# Mutating a minibinder against 5-hydroxyisourate hydrolase

The target was bacterial 5-hydroxyisourate hydrolase.

Target sequence: MISIKKILLSLASLPIILSAAEYQLSTHILDISKGGNAKNVKVELYKLENNNQWTKIDEKYTGENGRITDFLPYTNTQNTVSGVYKLKFYTKDYFDKENTKSFYPYIEVGFEASKDQKHYHVPLTLSPFGYSTYRGS

Starting binder sequence: QTLEERALNLIKNSDDPAEMDILGQQYVRLMEHEVAEARAAGASDERVEELERQARQGERDIRRYIRRKRRRQQ

Here is the predicted structure of the unmutated complex.
């Protein structure tokens, strides 16, 4: 049985457990050349604005499981996340840390989101000299 | 650990049929790159043919594994 002090401290240090947060965009990077998740990869999120300019709206790093699950938080007070977005994956920096030659300085994936969809998954399967992406689940 | 073994590891741990197919396609592309790189580096015809045989065998092994796994998941 966990003491009340331990439970309160745990809840204070892990507020995500107690909150109902929804996110509308996730990604996952698999590195086929090593047969595992691509950890600690920088990924930037951009939105295309009405003046045809890209605005950086977020920047995160893939976790130990190769994922980012908390792009585009849902809020009830804002209209939809609809629009044209792109993810910029800093894959050369990742391979450089692995002492692996690679071809792409970065990889950008543009996509269109609509308010009719609850969630988008835009994964990347990665090798030093090739990649694939698709709309996942 | 060979590239084939690495690709099969990812496919083994995947629950997404589209991801499995993409991983197989990526294996083929990476092996094609390795063959081209070996040629550009001046590898002998015999070595290049060996790499090509490995690539074809790995592709067959991976496609067979994916088919079997998808049947078990259905």

All structures and outcomes here were computed predictions, not laboratory measurements.

## Contacts around target Leu30 and Ile32

Trial 1 combined Leu10Asp and Ile22Val. Binder Leu10, in helix 1, lay against target Leu30, Ile32, Gly35 and Gly36, while binder Ile22, in helix 2, met target Thr125 and Tyr134. Predicted binding fell sharply against the reference, meaning the best design so far, here the starting sequence. The binder could not be placed reliably. A charge on a largely nonpolar patch was a plausible cause, although the trial did not separate the mutations.

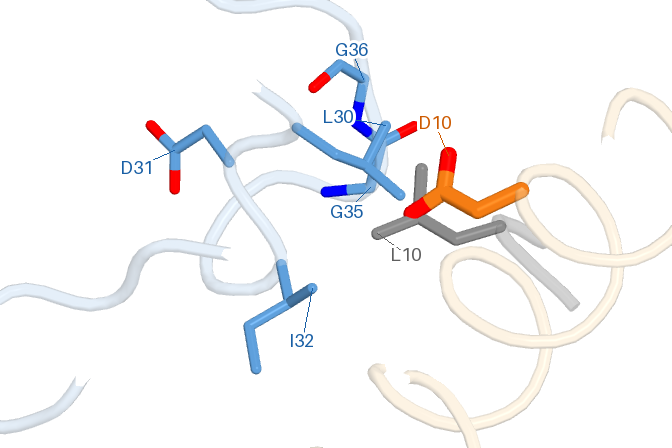
Leu10Asp is shown with the old side chain in gray, the new one in orange, and target Leu30, Ile32, Gly35 and Gly36 in blue. The close-ups each come from a single predicted structure, whose polar contacts are dashed; the text goes by what most predictions agree on, which may be fewer bonds.

Trial 2 made Leu10Phe alone, at the same target patch. Predicted affinity was far lower than for the reference. No dependable bound structure emerged. Since phenylalanine is also hydrophobic, the site probably required leucine's size and shape as well.

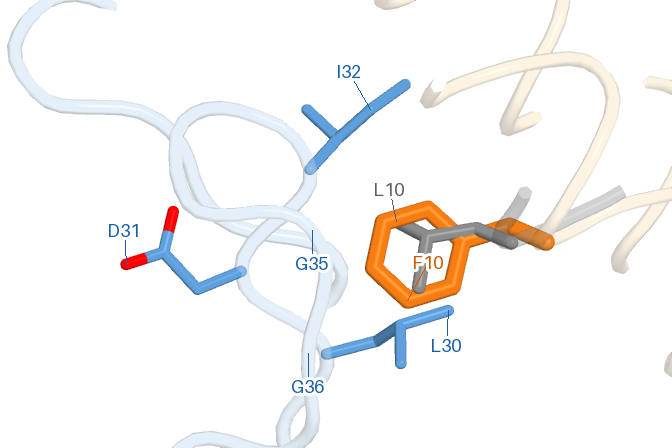
Leu10Phe is shown beside target Leu30, Ile32, Gly35 and Gly36.

Trial 3, Glu19Asp, shortened a helix 2 side chain that rested on target Leu30. The mutation was predicted to be detrimental to binding, and the binder's placement became uncertain. With the charge unchanged, shorter reach or aspartate's weaker preference for helices may have been responsible.

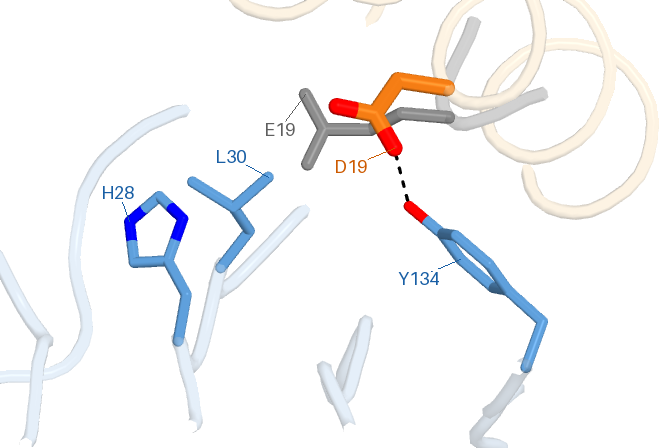
Glu19Asp is shown with target His28, Leu30 and Tyr134.

Trial 4, Gln26Tyr, replaced a helix 2 residue that touched target Ile32 and Tyr131 and hydrogen-bonded to the backbone of target Thr125. With tyrosine, modelled binding weakened. The complex was too uncertain to interpret, though the rigid ring may have been too bulky. The starting design remained the reference.

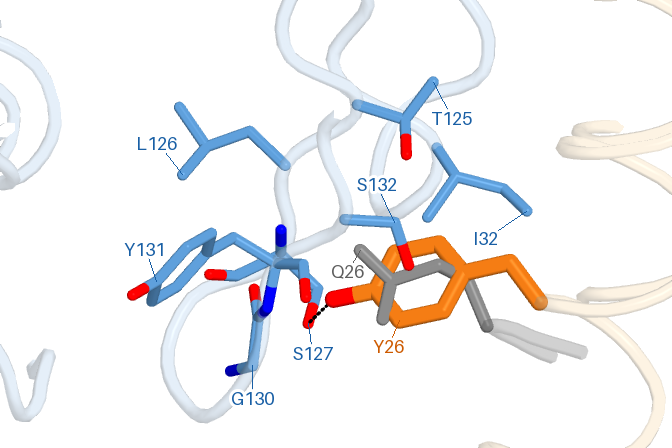
Gln26Tyr is shown among target Ile32, Thr125, Leu126 and Tyr131.

## The target loops at Ser33 and Tyr134

Trial 5 paired Arg6Lys with Asn9Arg in helix 1. Binder Arg6 hydrogen-bonded to the backbone of target Ser33 and lay along target Lys34 and Gly35, whereas binder Asn9 had no consistent contact. Binding was expected to increase, and the double mutant became the reference. Lys6 preserved the earlier contacts, while Arg9 hydrogen-bonded to the backbone of target Lys34 and Gly35 and leaned on the latter. This added hold on the loop may have explained the gain, but neither mutation was tested alone.

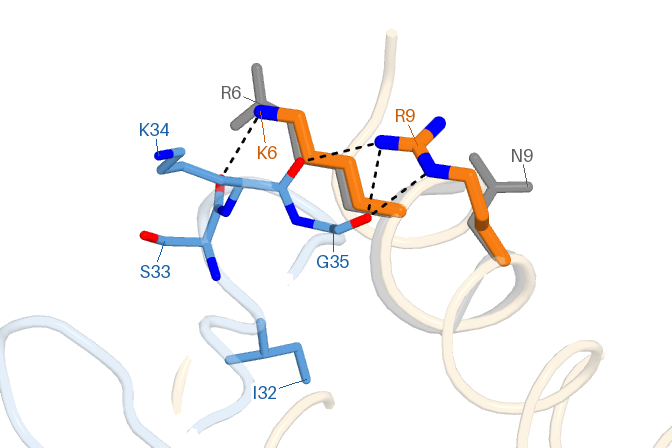
Arg6Lys and Asn9Arg are shown along target Ser33, Lys34 and Gly35.

Trial 6, Asp16Leu, changed a binder loop residue that hydrogen-bonded to target Tyr134. Predicted binding was essentially flat, and the mutation was not kept. Leucine only grazed target Tyr134 and Ser137, suggesting that the lost hydrogen bond had contributed little.

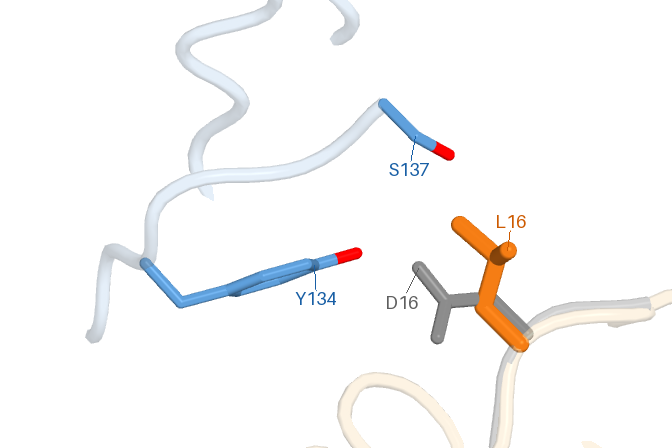
Asp16Leu is shown near target Tyr134 and Ser137.

Trial 7 made Ile22Val alone, trimming the side chain facing target Thr125 and Tyr134. Computed affinity was similar, so the reference stood. Valine reached the same residues, although binder Asp16 lost its bond to target Tyr134 and binder Gln26 its packing against target Thr125. This tolerance pointed to Leu10Asp as the likelier cause of the loss in trial 1.

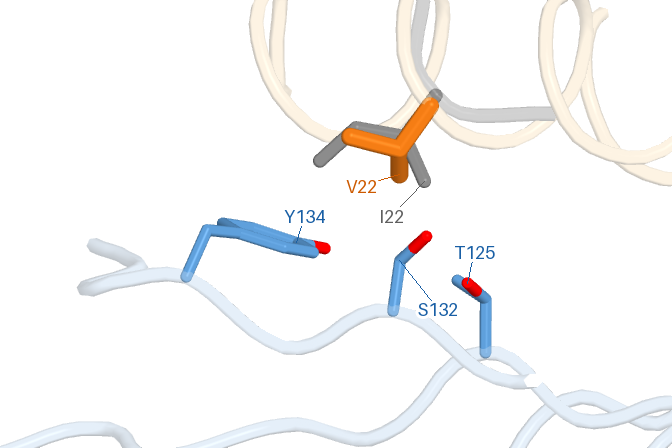
Ile22Val is shown with target Thr125, Ser132 and Tyr134.

## The target strands and the Ser33 loop

Trial 8 introduced Gln26Met. In the reference, binder Gln26 contacted target Thr125 and Tyr131 and hydrogen-bonded to the threonine's backbone and side chain. The mutation was predicted to benefit binding and was carried forward. Methionine gave up those bonds and nestled among target Ile32, Thr125, Leu126 and Tyr131, while binder Leu23 gained contact with target Ile32. A flexible, nonpolar chain apparently suited this largely hydrophobic site better than an amide.

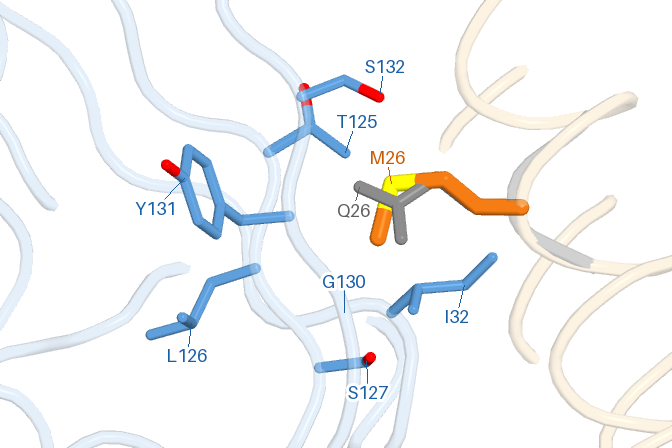
Gln26Met is shown among target Ile32, Thr125, Leu126 and Tyr131.

Trial 9, Lys6Glu, reversed the charge of the residue that ran along target Ser33 to Gly35 and bonded to the Ser33 backbone. With glutamate, predicted binding weakened. Glu6 stayed against the loop but bonded to the backbone of target Gly35 instead, and binder Arg9 lost its loop contacts. Binder Met26 gained contact with target Ser132. The acid may have drawn Arg9 away, and it could not donate a hydrogen bond as lysine did.

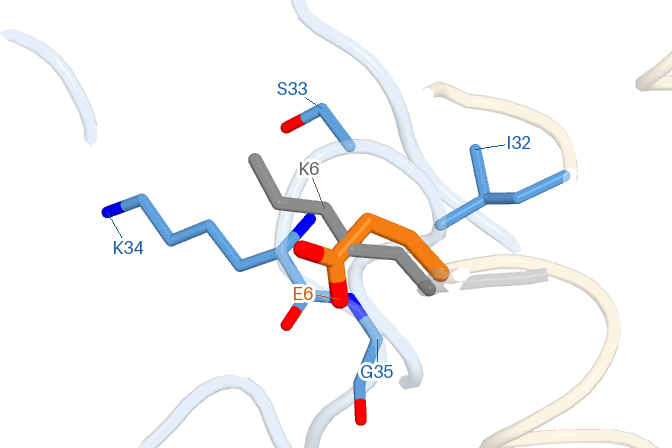
Lys6Glu is shown beside target Ser33, Lys34 and Gly35.

Trial 10, Lys6Gln, put a neutral amide in place of the same loop-contacting lysine. Binding was expected to decrease relative to the reference, so Lys6 stayed. Glutamine retained the backbone bond to target Ser33 but no longer packed against that residue, and binder Arg9 lost its packing on target Gly35. Together with trial 9, this suggested a preference for a long, positively charged side chain.

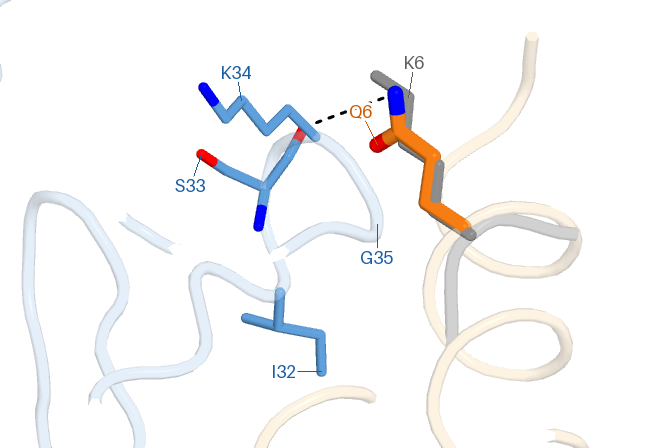
Lys6Gln is shown beside target Ser33, Lys34 and Gly35.

## Packing against target Tyr134, Ile32 and Ser127

Trial 11 combined Ile22Phe and Leu30Asn in helix 2. Binder Ile22 touched target Thr125, Ser132 and Tyr134, and binder Leu30 touched target Ile32 and Ser127. Predicted binding dropped steeply, leaving no reliable bound arrangement. Crowding by the ring, loss of leucine's nonpolar surface, or both could have been responsible.

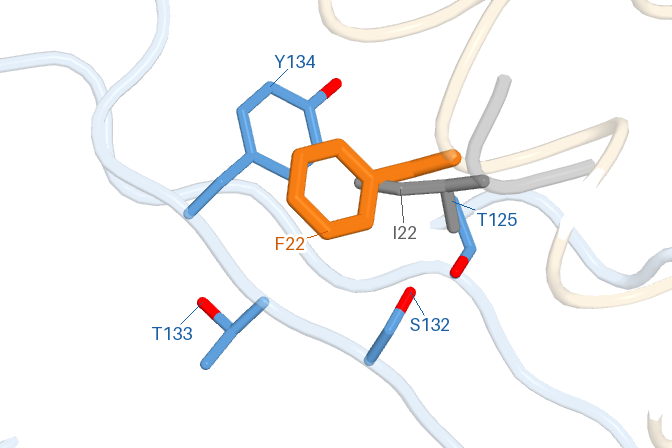
Ile22Phe is shown with target Thr125, Ser132 and Tyr134.

Trial 12 paired Ala18Val with Ile22Val, at helix 2 positions that both contacted target Tyr134. Predicted affinity was higher, and both mutations entered the reference. Each valine met target Tyr134, and Val22 kept target Thr125 but not Ser132. Binder Glu19 gained packing and a hydrogen bond with the tyrosine, while binder Asp16 lost its bond. Because Ile22Val had been neutral in an earlier reference, the added bulk at position 18 probably mattered, alone or together with the smaller residue at 22.

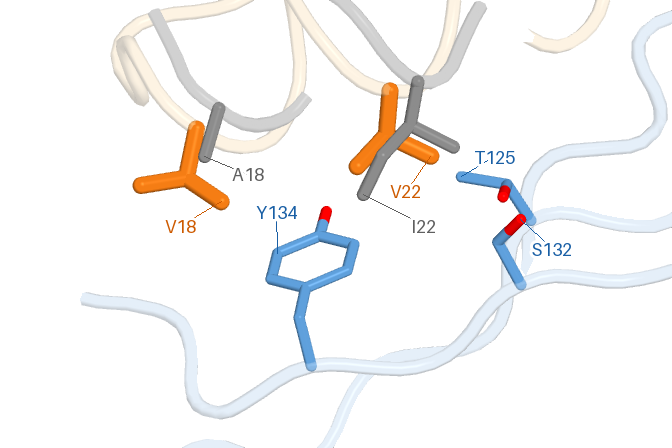
Ala18Val and Ile22Val are shown with target Thr125, Ser132 and Tyr134.

Trial 13 combined Leu10Phe and Leu23Ala. Binder Leu10 still sat against target Leu30, Ile32, Gly35 and Gly36, and binder Leu23, in helix 2, touched target Ile32. The pair was predicted to be strongly detrimental, and no trustworthy placement was found. Given trial 2, a poorly fitting Phe10 could have accounted for this, leaving the effect of Leu23Ala unknown.

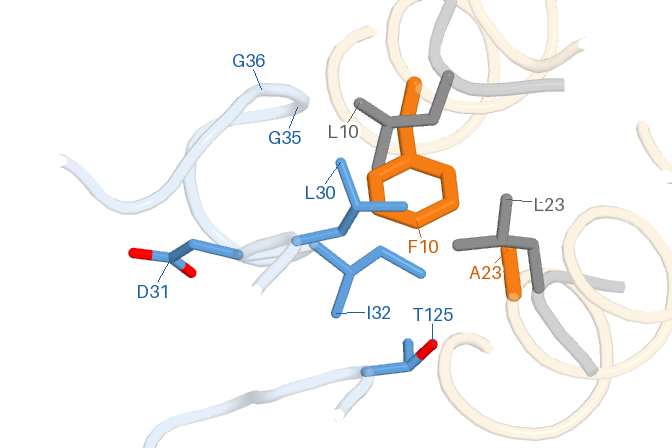
Leu10Phe and Leu23Ala are shown with target Leu30, Ile32, Gly35 and Thr125.

Trial 14, Leu30Tyr, enlarged the binder residue lying against target Ile32 and Ser127. With tyrosine, modelled binding improved, and the variant became the reference. Tyr30 kept those contacts and extended to target Ser33 and Pro128. Binder Leu3 now touched target Ile32, while binder Leu23 no longer did. The ring probably helped by covering more surface, including a proline, which is a common partner for aromatic side chains.

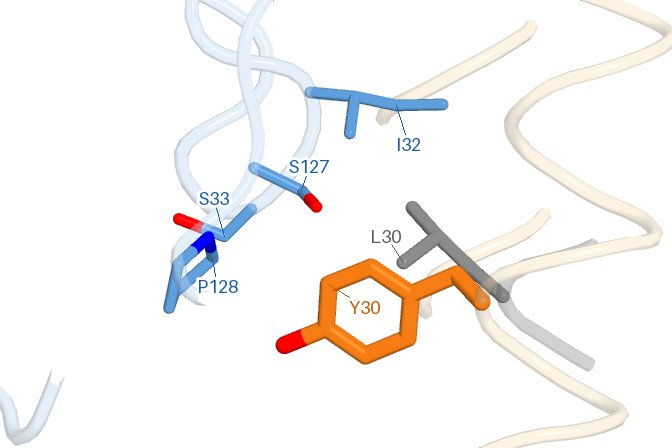
Binder Leu30Tyr is shown with target Ile32, Ser33, Ser127 and Pro128.

## Contacts at target Gly35 and Thr125

Trial 15, Arg9Pro, replaced the helix 1 residue bonded to the backbone of target Lys34 and Gly35. Binding was expected to decrease relative to the reference. Proline made no lasting contact, binder Leu3 lost target Ile32, and binder Leu10 lost target Leu30. Besides removing a hydrogen bond donor, proline may have distorted the helix.

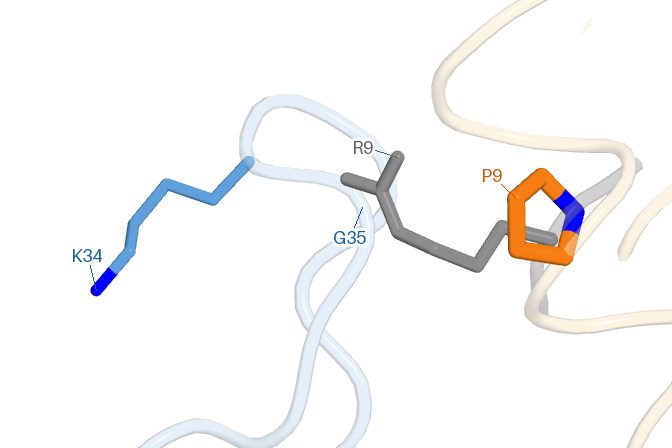
Arg9Pro is shown near target Lys34 and Gly35.

Trial 16, Met26Asn, changed the residue seated among target Ile32, Thr125, Leu126 and Tyr131. Predicted binding went down. Asparagine still touched target Ile32 and hydrogen-bonded to target Thr125 and Ser132, but lost Leu126 and Tyr131. Binder Leu23 gained contact with target Thr125. As in trial 8, nonpolar packing seemed more valuable here than hydrogen bonds, which must repay the cost of stripping water from polar groups.

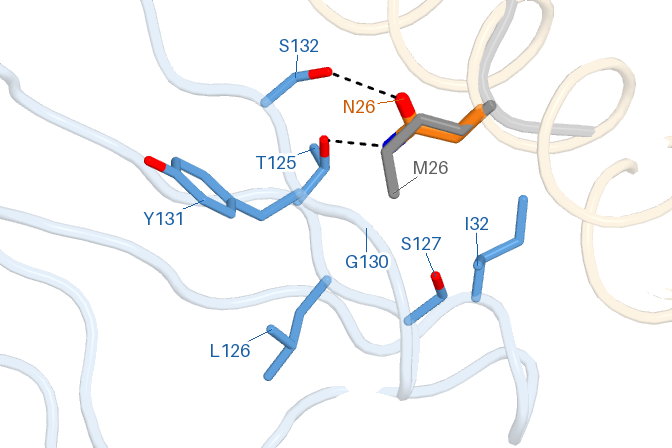
Met26Asn is shown among target Ile32, Thr125, Tyr131 and Ser132.

Trial 17, Arg9Gln, altered the arginine that engaged target Lys34 and Gly35. Computed affinity was similar to that of the reference, which kept Arg9. Glutamine retained only the hydrogen bond to the backbone of target Gly35, suggesting that reaching the loop mattered more than carrying a charge.

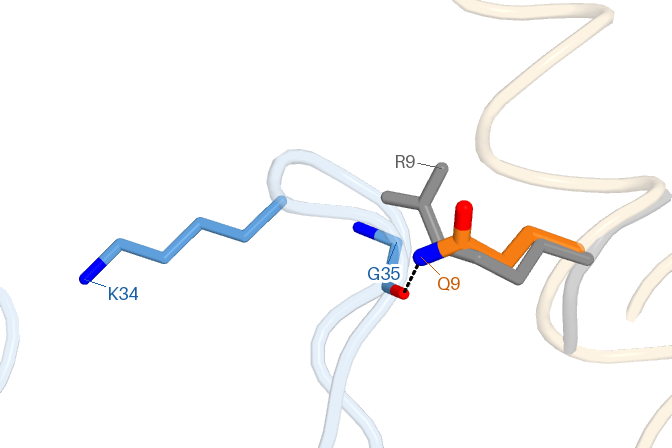
Arg9Gln is shown near target Lys34 and Gly35.

## The whole interface

The best design came from trial 14 and carried Arg6Lys, Asn9Arg, Ala18Val, Ile22Val, Gln26Met and Leu30Tyr. It was predicted to bind far better than the starting design, and its interface was modelled with confidence.

Final binder sequence: QTLEEKALRLIKNSDDPVEMDVLGQMYVRYMEHEVAEARAAGASDERVEELERQARQGERDIRRYIRRKRRRQQ

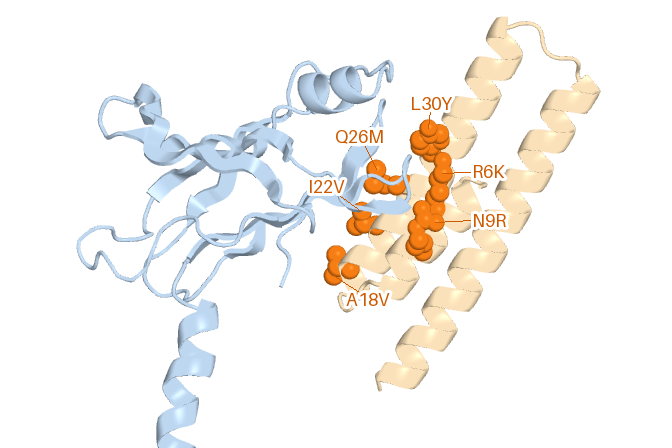
The final complex is shown with the target in pale blue, the binder in pale orange, and side chains that differ from the start as orange spheres.

On binder helix 1, the predictions favored leucine at position 10, against target Leu30, Ile32, Gly35 and Gly36. They also favored long hydrogen bond donors along the backbone of target Ser33 to Gly35: lysine at 6, and arginine or glutamine at 9. On helix 2, they favored methionine at 26 against the target strands, tyrosine at 30 reaching target Pro128, and the valine pair at 18 and 22 with glutamate at 19 around target Tyr134.

The predictions disfavored phenylalanine, and probably aspartate, at binder position 10, along with glutamate or glutamine at 6, proline at 9, aspartate at 19, and tyrosine or asparagine at 26. Phenylalanine at 22 and asparagine at 30 were strongly disfavored together, but were not tested apart.